# A nanobody against a Chloroflexota monooxygenase

The target was a monooxygenase from Chloroflexota.

Target sequence: MSDMLLQLNFKYNVTSAEYEGAVSPLADQFAAVPGLRWKIWMINETESEAGGIYLFEDEASLKALLESELAAGVMAHPALSDFSVKTFAVMDALTVVTRGPVG

Starting nanobody, numbered sequentially along the chain: QVQLQESGGGLVQPGGSLRLSCAASGSITSRDTVGWYRQAPGKQREPVAISYPGGRIDYAEPVKGRFTISRDNAQNKVYLQMNSLKPEDTAVYYCWLLSIEELSLSWGQGTQVTVSS

Backbone model:
Amino acid sequence: MSDMLLQLNFKYNVTSAEYEGAVSPLADQFAAVPGLRWKIWMINETESEAGGIYLFEDEASLKALLESELAAGVMAHPALSDFSVKTFAVMDALTVVTRGPVG
Amino acid sequence: QVQLQESGGGLVQPGGSLRLSCAASGSITSRDTVGWYRQAPGKQREPVAISYPGGRIDYAEPVKGRFTISRDNAQNKVYLQMNSLKPEDTAVYYCWLLSIEELSLSWGQGTQVTVSS
């Protein structure tokens, strides 16, 4: 089982309330992403930065998201910039000790 | 990590044209997303043109019909043809690459484009 983490973050140039309103309707679309086990939605209002931590069941599912129309919409959005994409394997034994939601 | 280097910027009069080039140190494939952003003085970086896997292309509204993104995957290069340039196009232009094989996003160092009389 090759669980993969994606950290996808960016800056936004609208108010934090406008950002939340714009992304709130996408939650169901992300919930339907094949191979996505969960997403933690993140925001730092002071820095106008947002994004998420995603747990995928495999690398292929992660790659499929990055190639998807959903990701394309994010990358093309004029209110967003400074994208950061990082991927990580899960360190299983350590994560279990600290009860990380993996598995 | 793929490194990116832009070239082709410079000073041009309104109505002129420039062709920006972006050379990648590694492979660009049809599965990768490539694009151009720009940053004008005092503003945040904004998207200009994006070329997606499968050939879909998006342009920012202010540049539609004037700019054309293209890529030469065999030579690991991305281009931005900029026609009918306006003073508001003055910015540092950055290329970027989302590499599916490496699962990484790379940004270039930027090339200055200045449009003025």

All structures here were computer models, and every effect on binding was predicted from them rather than measured.

## 1. L98K and E101N

We began with two CDR3 substitutions, L98K and E101N, and the mutant ranked far worse than its parent, the starting design. It could not be placed reliably on the target. The binder's Leu98 had rested against target Leu66 and Val85, while its Glu101 only grazed target Lys63. Burying a charge in that hydrophobic patch was the likelier problem, though the two changes were not separated.

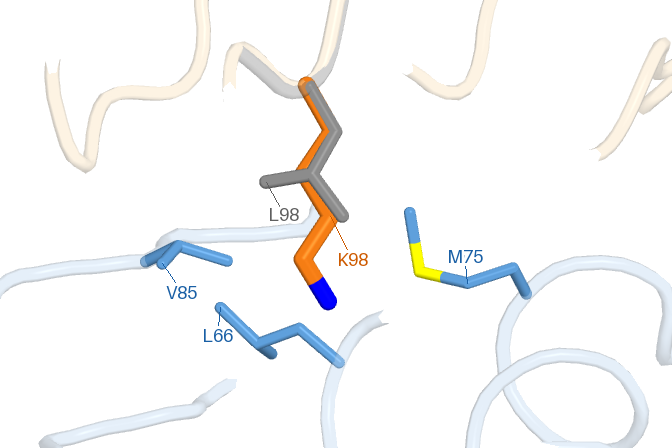
L98K laid onto the parent's pose near target Leu66, Met75 and Val85, with the old side chain gray, the new one orange and target residues blue. Each close-up shows one of several predicted models, with close polar atoms joined by dashes; some don't hold up in repeat predictions, and the text doesn't count them.

## 2. I50V and Y52W

In CDR2, I50V with Y52W left predicted binding about the same. Trp52 spread over target Ala72, Met75 and Ala76, but gave up the tyrosine's hydrogen bond to the Ala72 backbone. The shorter Val50 lost hold of target Ala76, and binder Tyr37 lost its hydrogen bond to the target's Met75 backbone. Gains and losses may have cancelled, and the parent stayed.

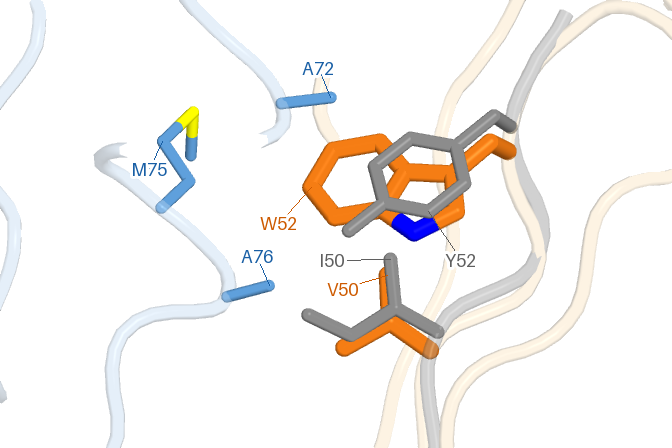
Y52W and I50V beside target Ala72, Met75 and Ala76.

## 3. S104E and L105S

Back in CDR3, S104E with L105S gave a better predicted binder, which became the parent. Position 104 hardly met the target either way. Leu105 had leaned on target Phe83 and Val85, whereas Ser105 hydrogen-bonded to the Val85 backbone, including through its own main chain. Binder Trp96 also reached target Phe83, and binder Leu98 reached Met75. A small residue may have let the loop settle against the target's strand, although this pair alone could not assign the credit.

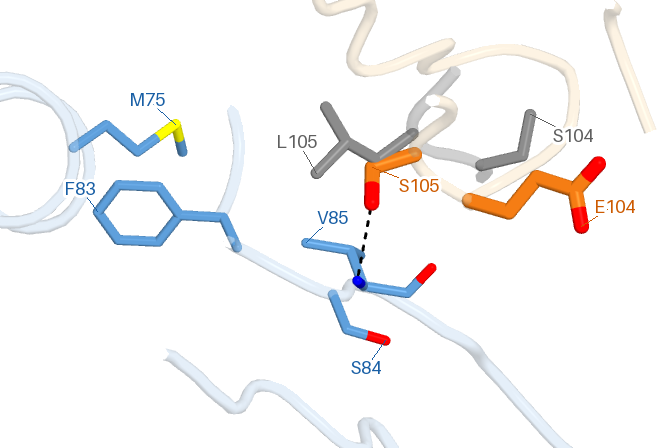
L105S and S104E with target Met75, Phe83, Ser84 and Val85.

## 4. R56N and L103F

Combining R56N in CDR2 with L103F in CDR3 was predicted to weaken binding greatly, and no dependable pose emerged. Arg56 had formed a salt bridge with target Glu69, while Leu103 had fitted among target Glu59, Lys63 and Thr87. Either the lost charge or the bulky ring could have been responsible.

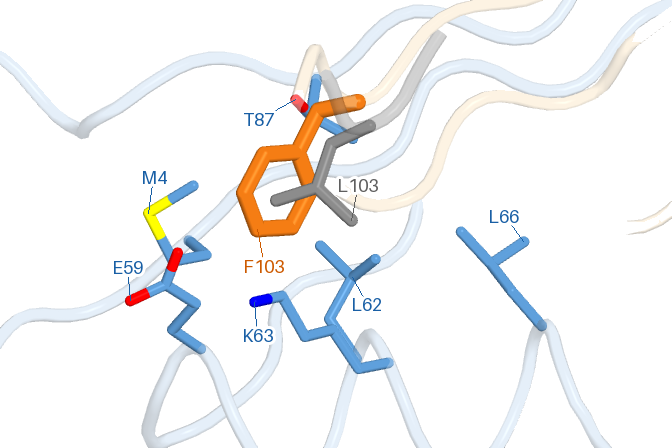
L103F amid target Met4, Glu59, Leu62, Lys63, Leu66 and Thr87.

## 5. L98I and S105P

The CDR3 mutant carrying L98I and S105P ranked far worse, with no trustworthy pose. Proline has no backbone NH to donate, so it could have disrupted Ser105's pairing with target Val85. Isoleucine branches closer to the backbone than leucine, and may have fitted poorly against target Leu66, Met75 and Val85.

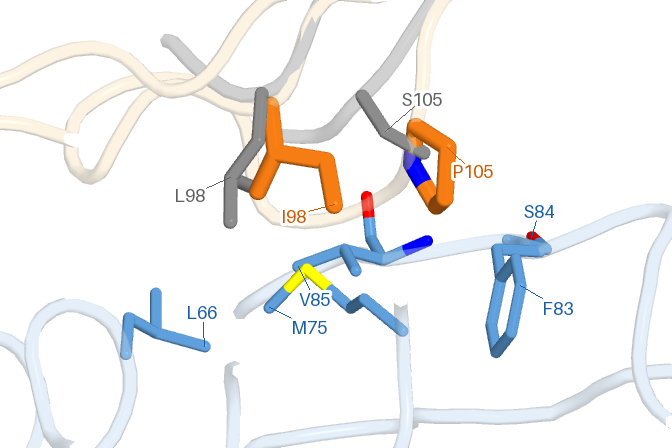
L98I and S105P laid onto the parent's pose near target Leu66, Met75, Phe83, Ser84 and Val85.

## 6. L98V

On its own, L98V made a poorer predicted binder. Leucine had spanned target Leu66, Met75 and Val85, but valine reached only Val85. New contacts from binder Arg31 and Pro53 to target Glu67 did not make up for it. So being hydrophobic was apparently not enough here: the side chain also needed leucine's reach.

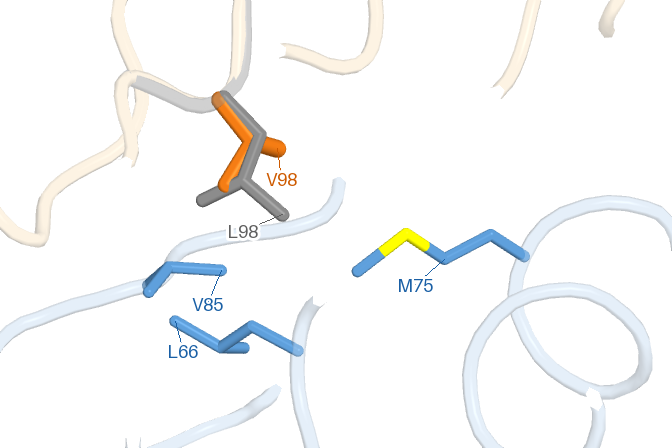
L98V facing target Leu66, Met75 and Val85.

## 7. I100M

With I100M, also in CDR3, the ranking was essentially unchanged, and the parent was kept. Methionine lay against target Lys63, Leu66 and Glu67, just as isoleucine had. Why would such a charged neighborhood accept either? Lysine and glutamate have hydrocarbon stems, which probably joined Leu66 in offering a nonpolar surface.

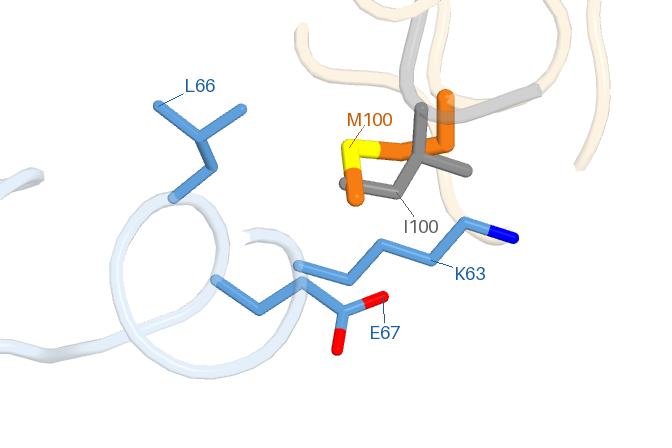
I100M against target Lys63, Leu66 and Glu67.

## 8. R56Y and I100K

R56Y together with I100K was expected to be a much weaker binder. The model found no convincing placement. Tyrosine could not replace Arg56's salt bridge to target Glu69, and Lys100 would have brought a positive charge near target Leu66 and Lys63. Either might have outweighed any attraction to target Glu67.

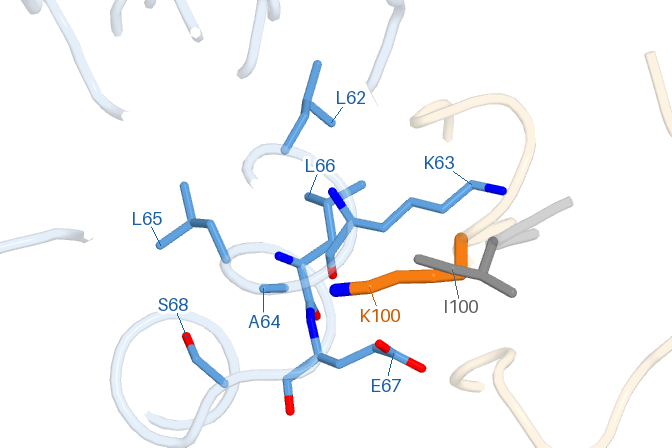
I100K laid onto the parent's pose beside target residues Leu62 through Ser68.

## 9. D58K

Reversing a CDR2 charge with D58K was predicted to weaken binding. Asp58 had touched target Ala76, while Lys58 formed a salt bridge with target Glu69. That sounds attractive, but the pose shifted. In the binder's framework, Tyr37 left target Phe83, Gln44 left Asn13, and Arg45 lost a hydrogen bond to Ser81. The contacts that replaced them seemingly did not repay the move.

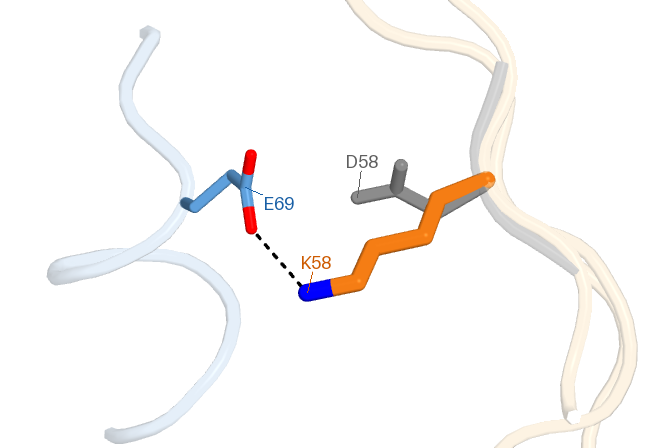
D58K near target Glu69, with the old binder laid onto the new pose.

## 10. P53S and I100L

P53S in CDR2 with I100L in CDR3 ranked better, and both were carried forward. Pro53 had only brushed target Glu67, whereas Ser53 sat against it and formed a hydrogen bond. Leu100 kept isoleucine's partners, target Lys63, Leu66 and Glu67. The serine hydroxyl offered the more visible explanation, but neither substitution was tested alone.

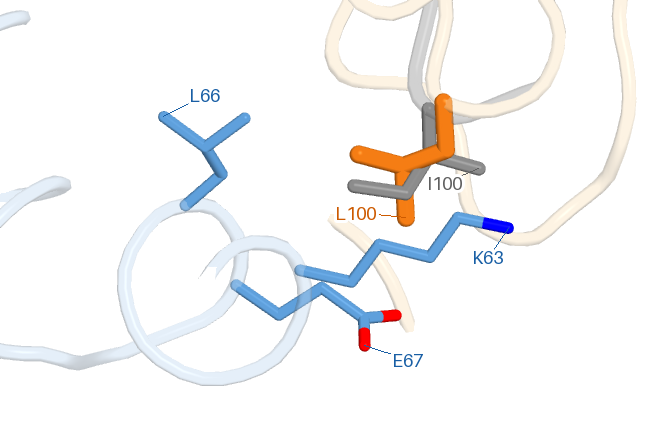
I100L alongside target Lys63, Leu66 and Glu67.

## 11. Y52F

Removing a hydroxyl with Y52F was predicted to strengthen binding, and this mutant became the parent. The hydrogen bond to target Ala72 disappeared, but the ring now covered Ala72, Met75 and Ala76. This nonpolar helix face seemed to reward packing more than a polar bond. Tryptophan had reached the same residues without a net gain, though it was larger and came paired with I50V.

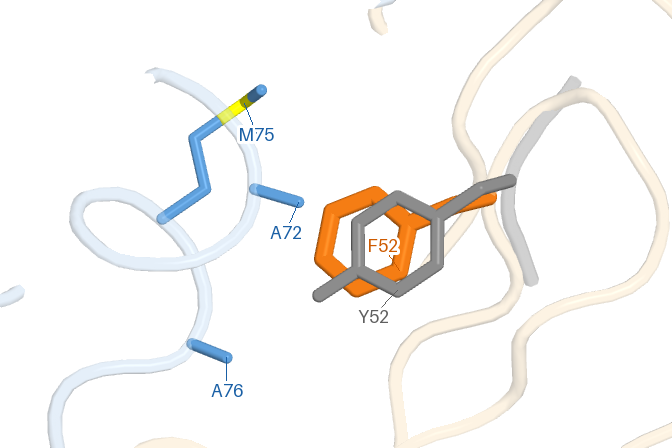
Y52F over target Ala72, Met75 and Ala76.

## 12. L100I and S105L

Restoring two original residues, through L100I and S105L, yielded a poorer predicted binder. Position 100 kept its partners. Leu105 regained target Phe83 but lost serine's hydrogen bonds to Val85. Binder Trp96 also let go of target Phe83, and binder Leu103 lost its backbone hydrogen bond to target Thr87. Those losses pointed toward position 105.

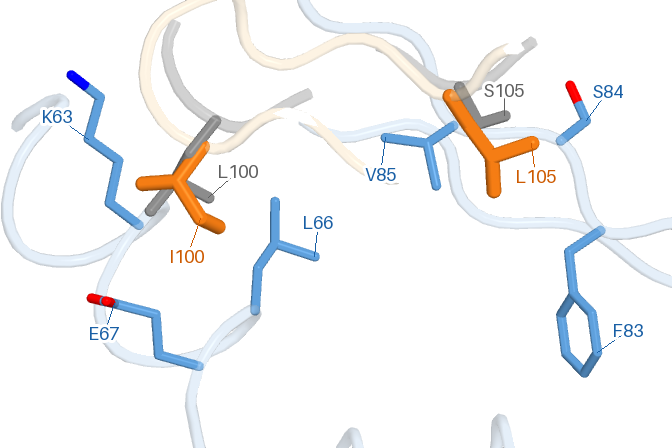
L100I and S105L with target Lys63, Leu66, Glu67, Phe83, Ser84 and Val85.

## 13. R56Y and S105R

When R56Y was paired with S105R, the mutant ranked far worse and had no reliable pose. It removed the charge that met target Glu69 and put a long side chain where serine had nestled against target Val85. Both were plausible causes.

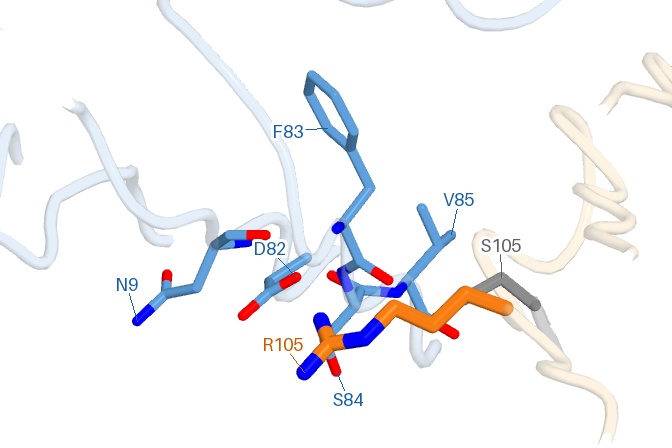
S105R laid onto the parent's pose near target Asn9, Asp82, Phe83, Ser84 and Val85.

## 14. S105I

S105I alone was expected to be a weaker binder. Isoleucine touched target Phe83, Ser84 and Val85, yet the hydrogen bonds to Val85 vanished. So did those from binder Trp96 to target Phe83 and from binder Leu103 to target Thr87. This echoed the leucine result, and suggested that bulk at 105 kept CDR3 from lying along the strand.

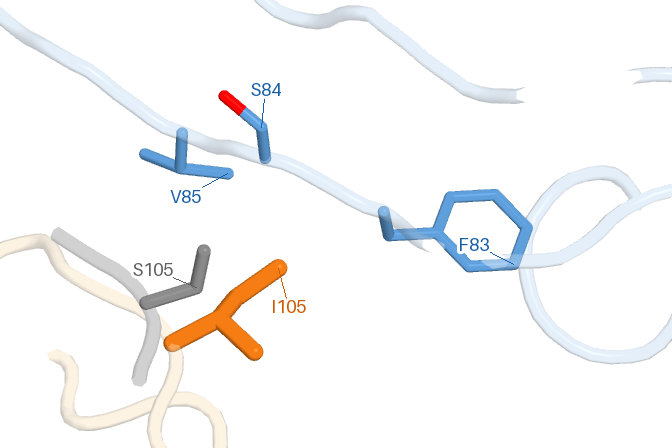
S105I next to target Phe83, Ser84 and Val85.

## 15. F52K and S53A

The neighboring substitutions F52K and S53A made a far poorer predicted binder. Lys52 retained only target Ala72, abandoning Met75 and Ala76. Ala53, lacking a hydroxyl, no longer held target Glu67, and binder Ile50 slipped off Ala76. CDR2 had apparently lost much of both its nonpolar and its polar grip.

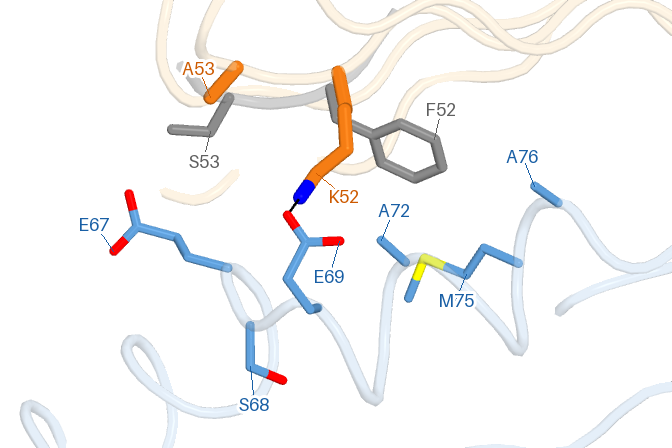
F52K and S53A with target Glu67, Ser68, Glu69, Ala72, Met75 and Ala76.

## 16. L103E

The single CDR3 substitution L103E ranked worse. Glutamate kept leucine's contacts, and even added a salt bridge to target Lys63 and a hydrogen bond to Thr87. But it also sat close to target Glu59. Repulsion there, along with the cost of stripping water from a carboxylate, probably outweighed the new bonds.

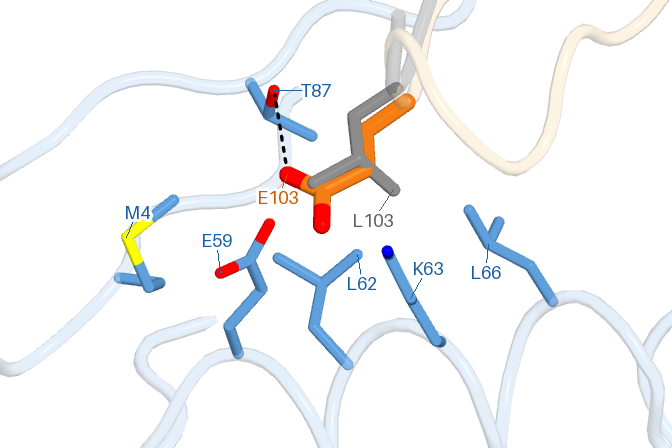
L103E among target Met4, Glu59, Leu62, Lys63, Leu66 and Thr87.

## 17. S53D and R56Q

Predicted binding weakened with S53D and R56Q in CDR2. Asp53 replaced a hydrogen bond to target Glu67 with a like charge, and Gln56 made no lasting contact where arginine had bridged to target Glu69. Both changes made the loop more negative opposite acidic residues, a likely mismatch.

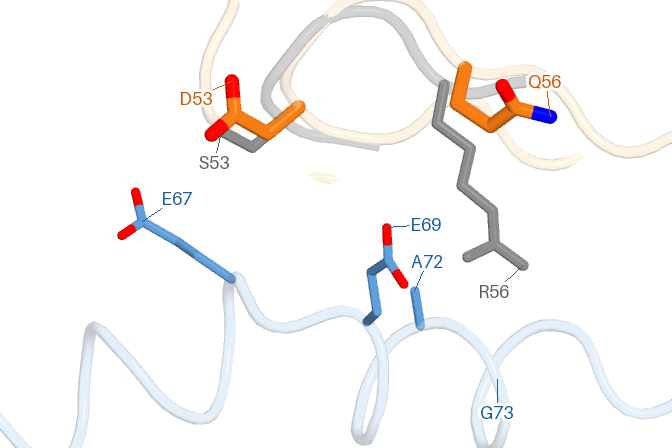
S53D and R56Q with target Glu67, Glu69, Ala72 and Gly73.

## What this target wants from a binder

The best design came from mutant 11 and carried Y52F, P53S, I100L, S104E and L105S. It ranked far better than the start, with a confidently modelled interface.

Final sequence: QVQLQESGGGLVQPGGSLRLSCAASGSITSRDTVGWYRQAPGKQREPVAISFSGGRIDYAEPVKGRFTISRDNAQNKVYLQMNSLKPEDTAVYYCWLLSLEELESSWGQGTQVTVSS

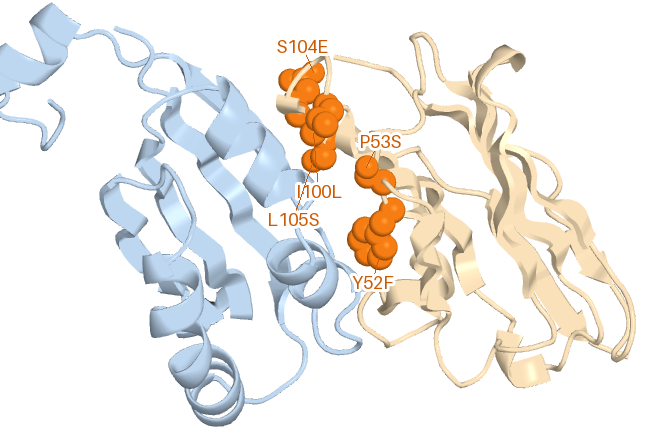
The whole final complex, with the target pale blue, the binder pale orange and side chains that differ from the start as orange spheres.

The predictions favored a hydrophobic center: binder Leu98 across target Leu66, Met75 and Val85, and binder Phe52 over target Ala72, Met75 and Ala76. Nearby, they favored leucine at binder position 103 and accepted leucine, isoleucine or methionine at 100.

Along the target's strand, they favored a small serine at binder position 105, allowing backbone hydrogen bonds from CDR3 to target Phe83, Val85 and Thr87. Binder Tyr37, Trp96 and Trp107, never substituted, supported this region.

Opposite target Glu67 and Glu69, the favored partners were hydrogen-bonding or positive: binder Arg31, Ser53 and Arg56. Every mutant lacking Arg56 ranked worse, though each carried a second substitution.

The predictions argued against shortening position 98, adding bulk at 105, and placing acids near the target's glutamates, and, less certainly, against lysine at the hydrophobic positions. Even a new salt bridge was disfavored when it came with a like-charged neighbor or a shifted pose.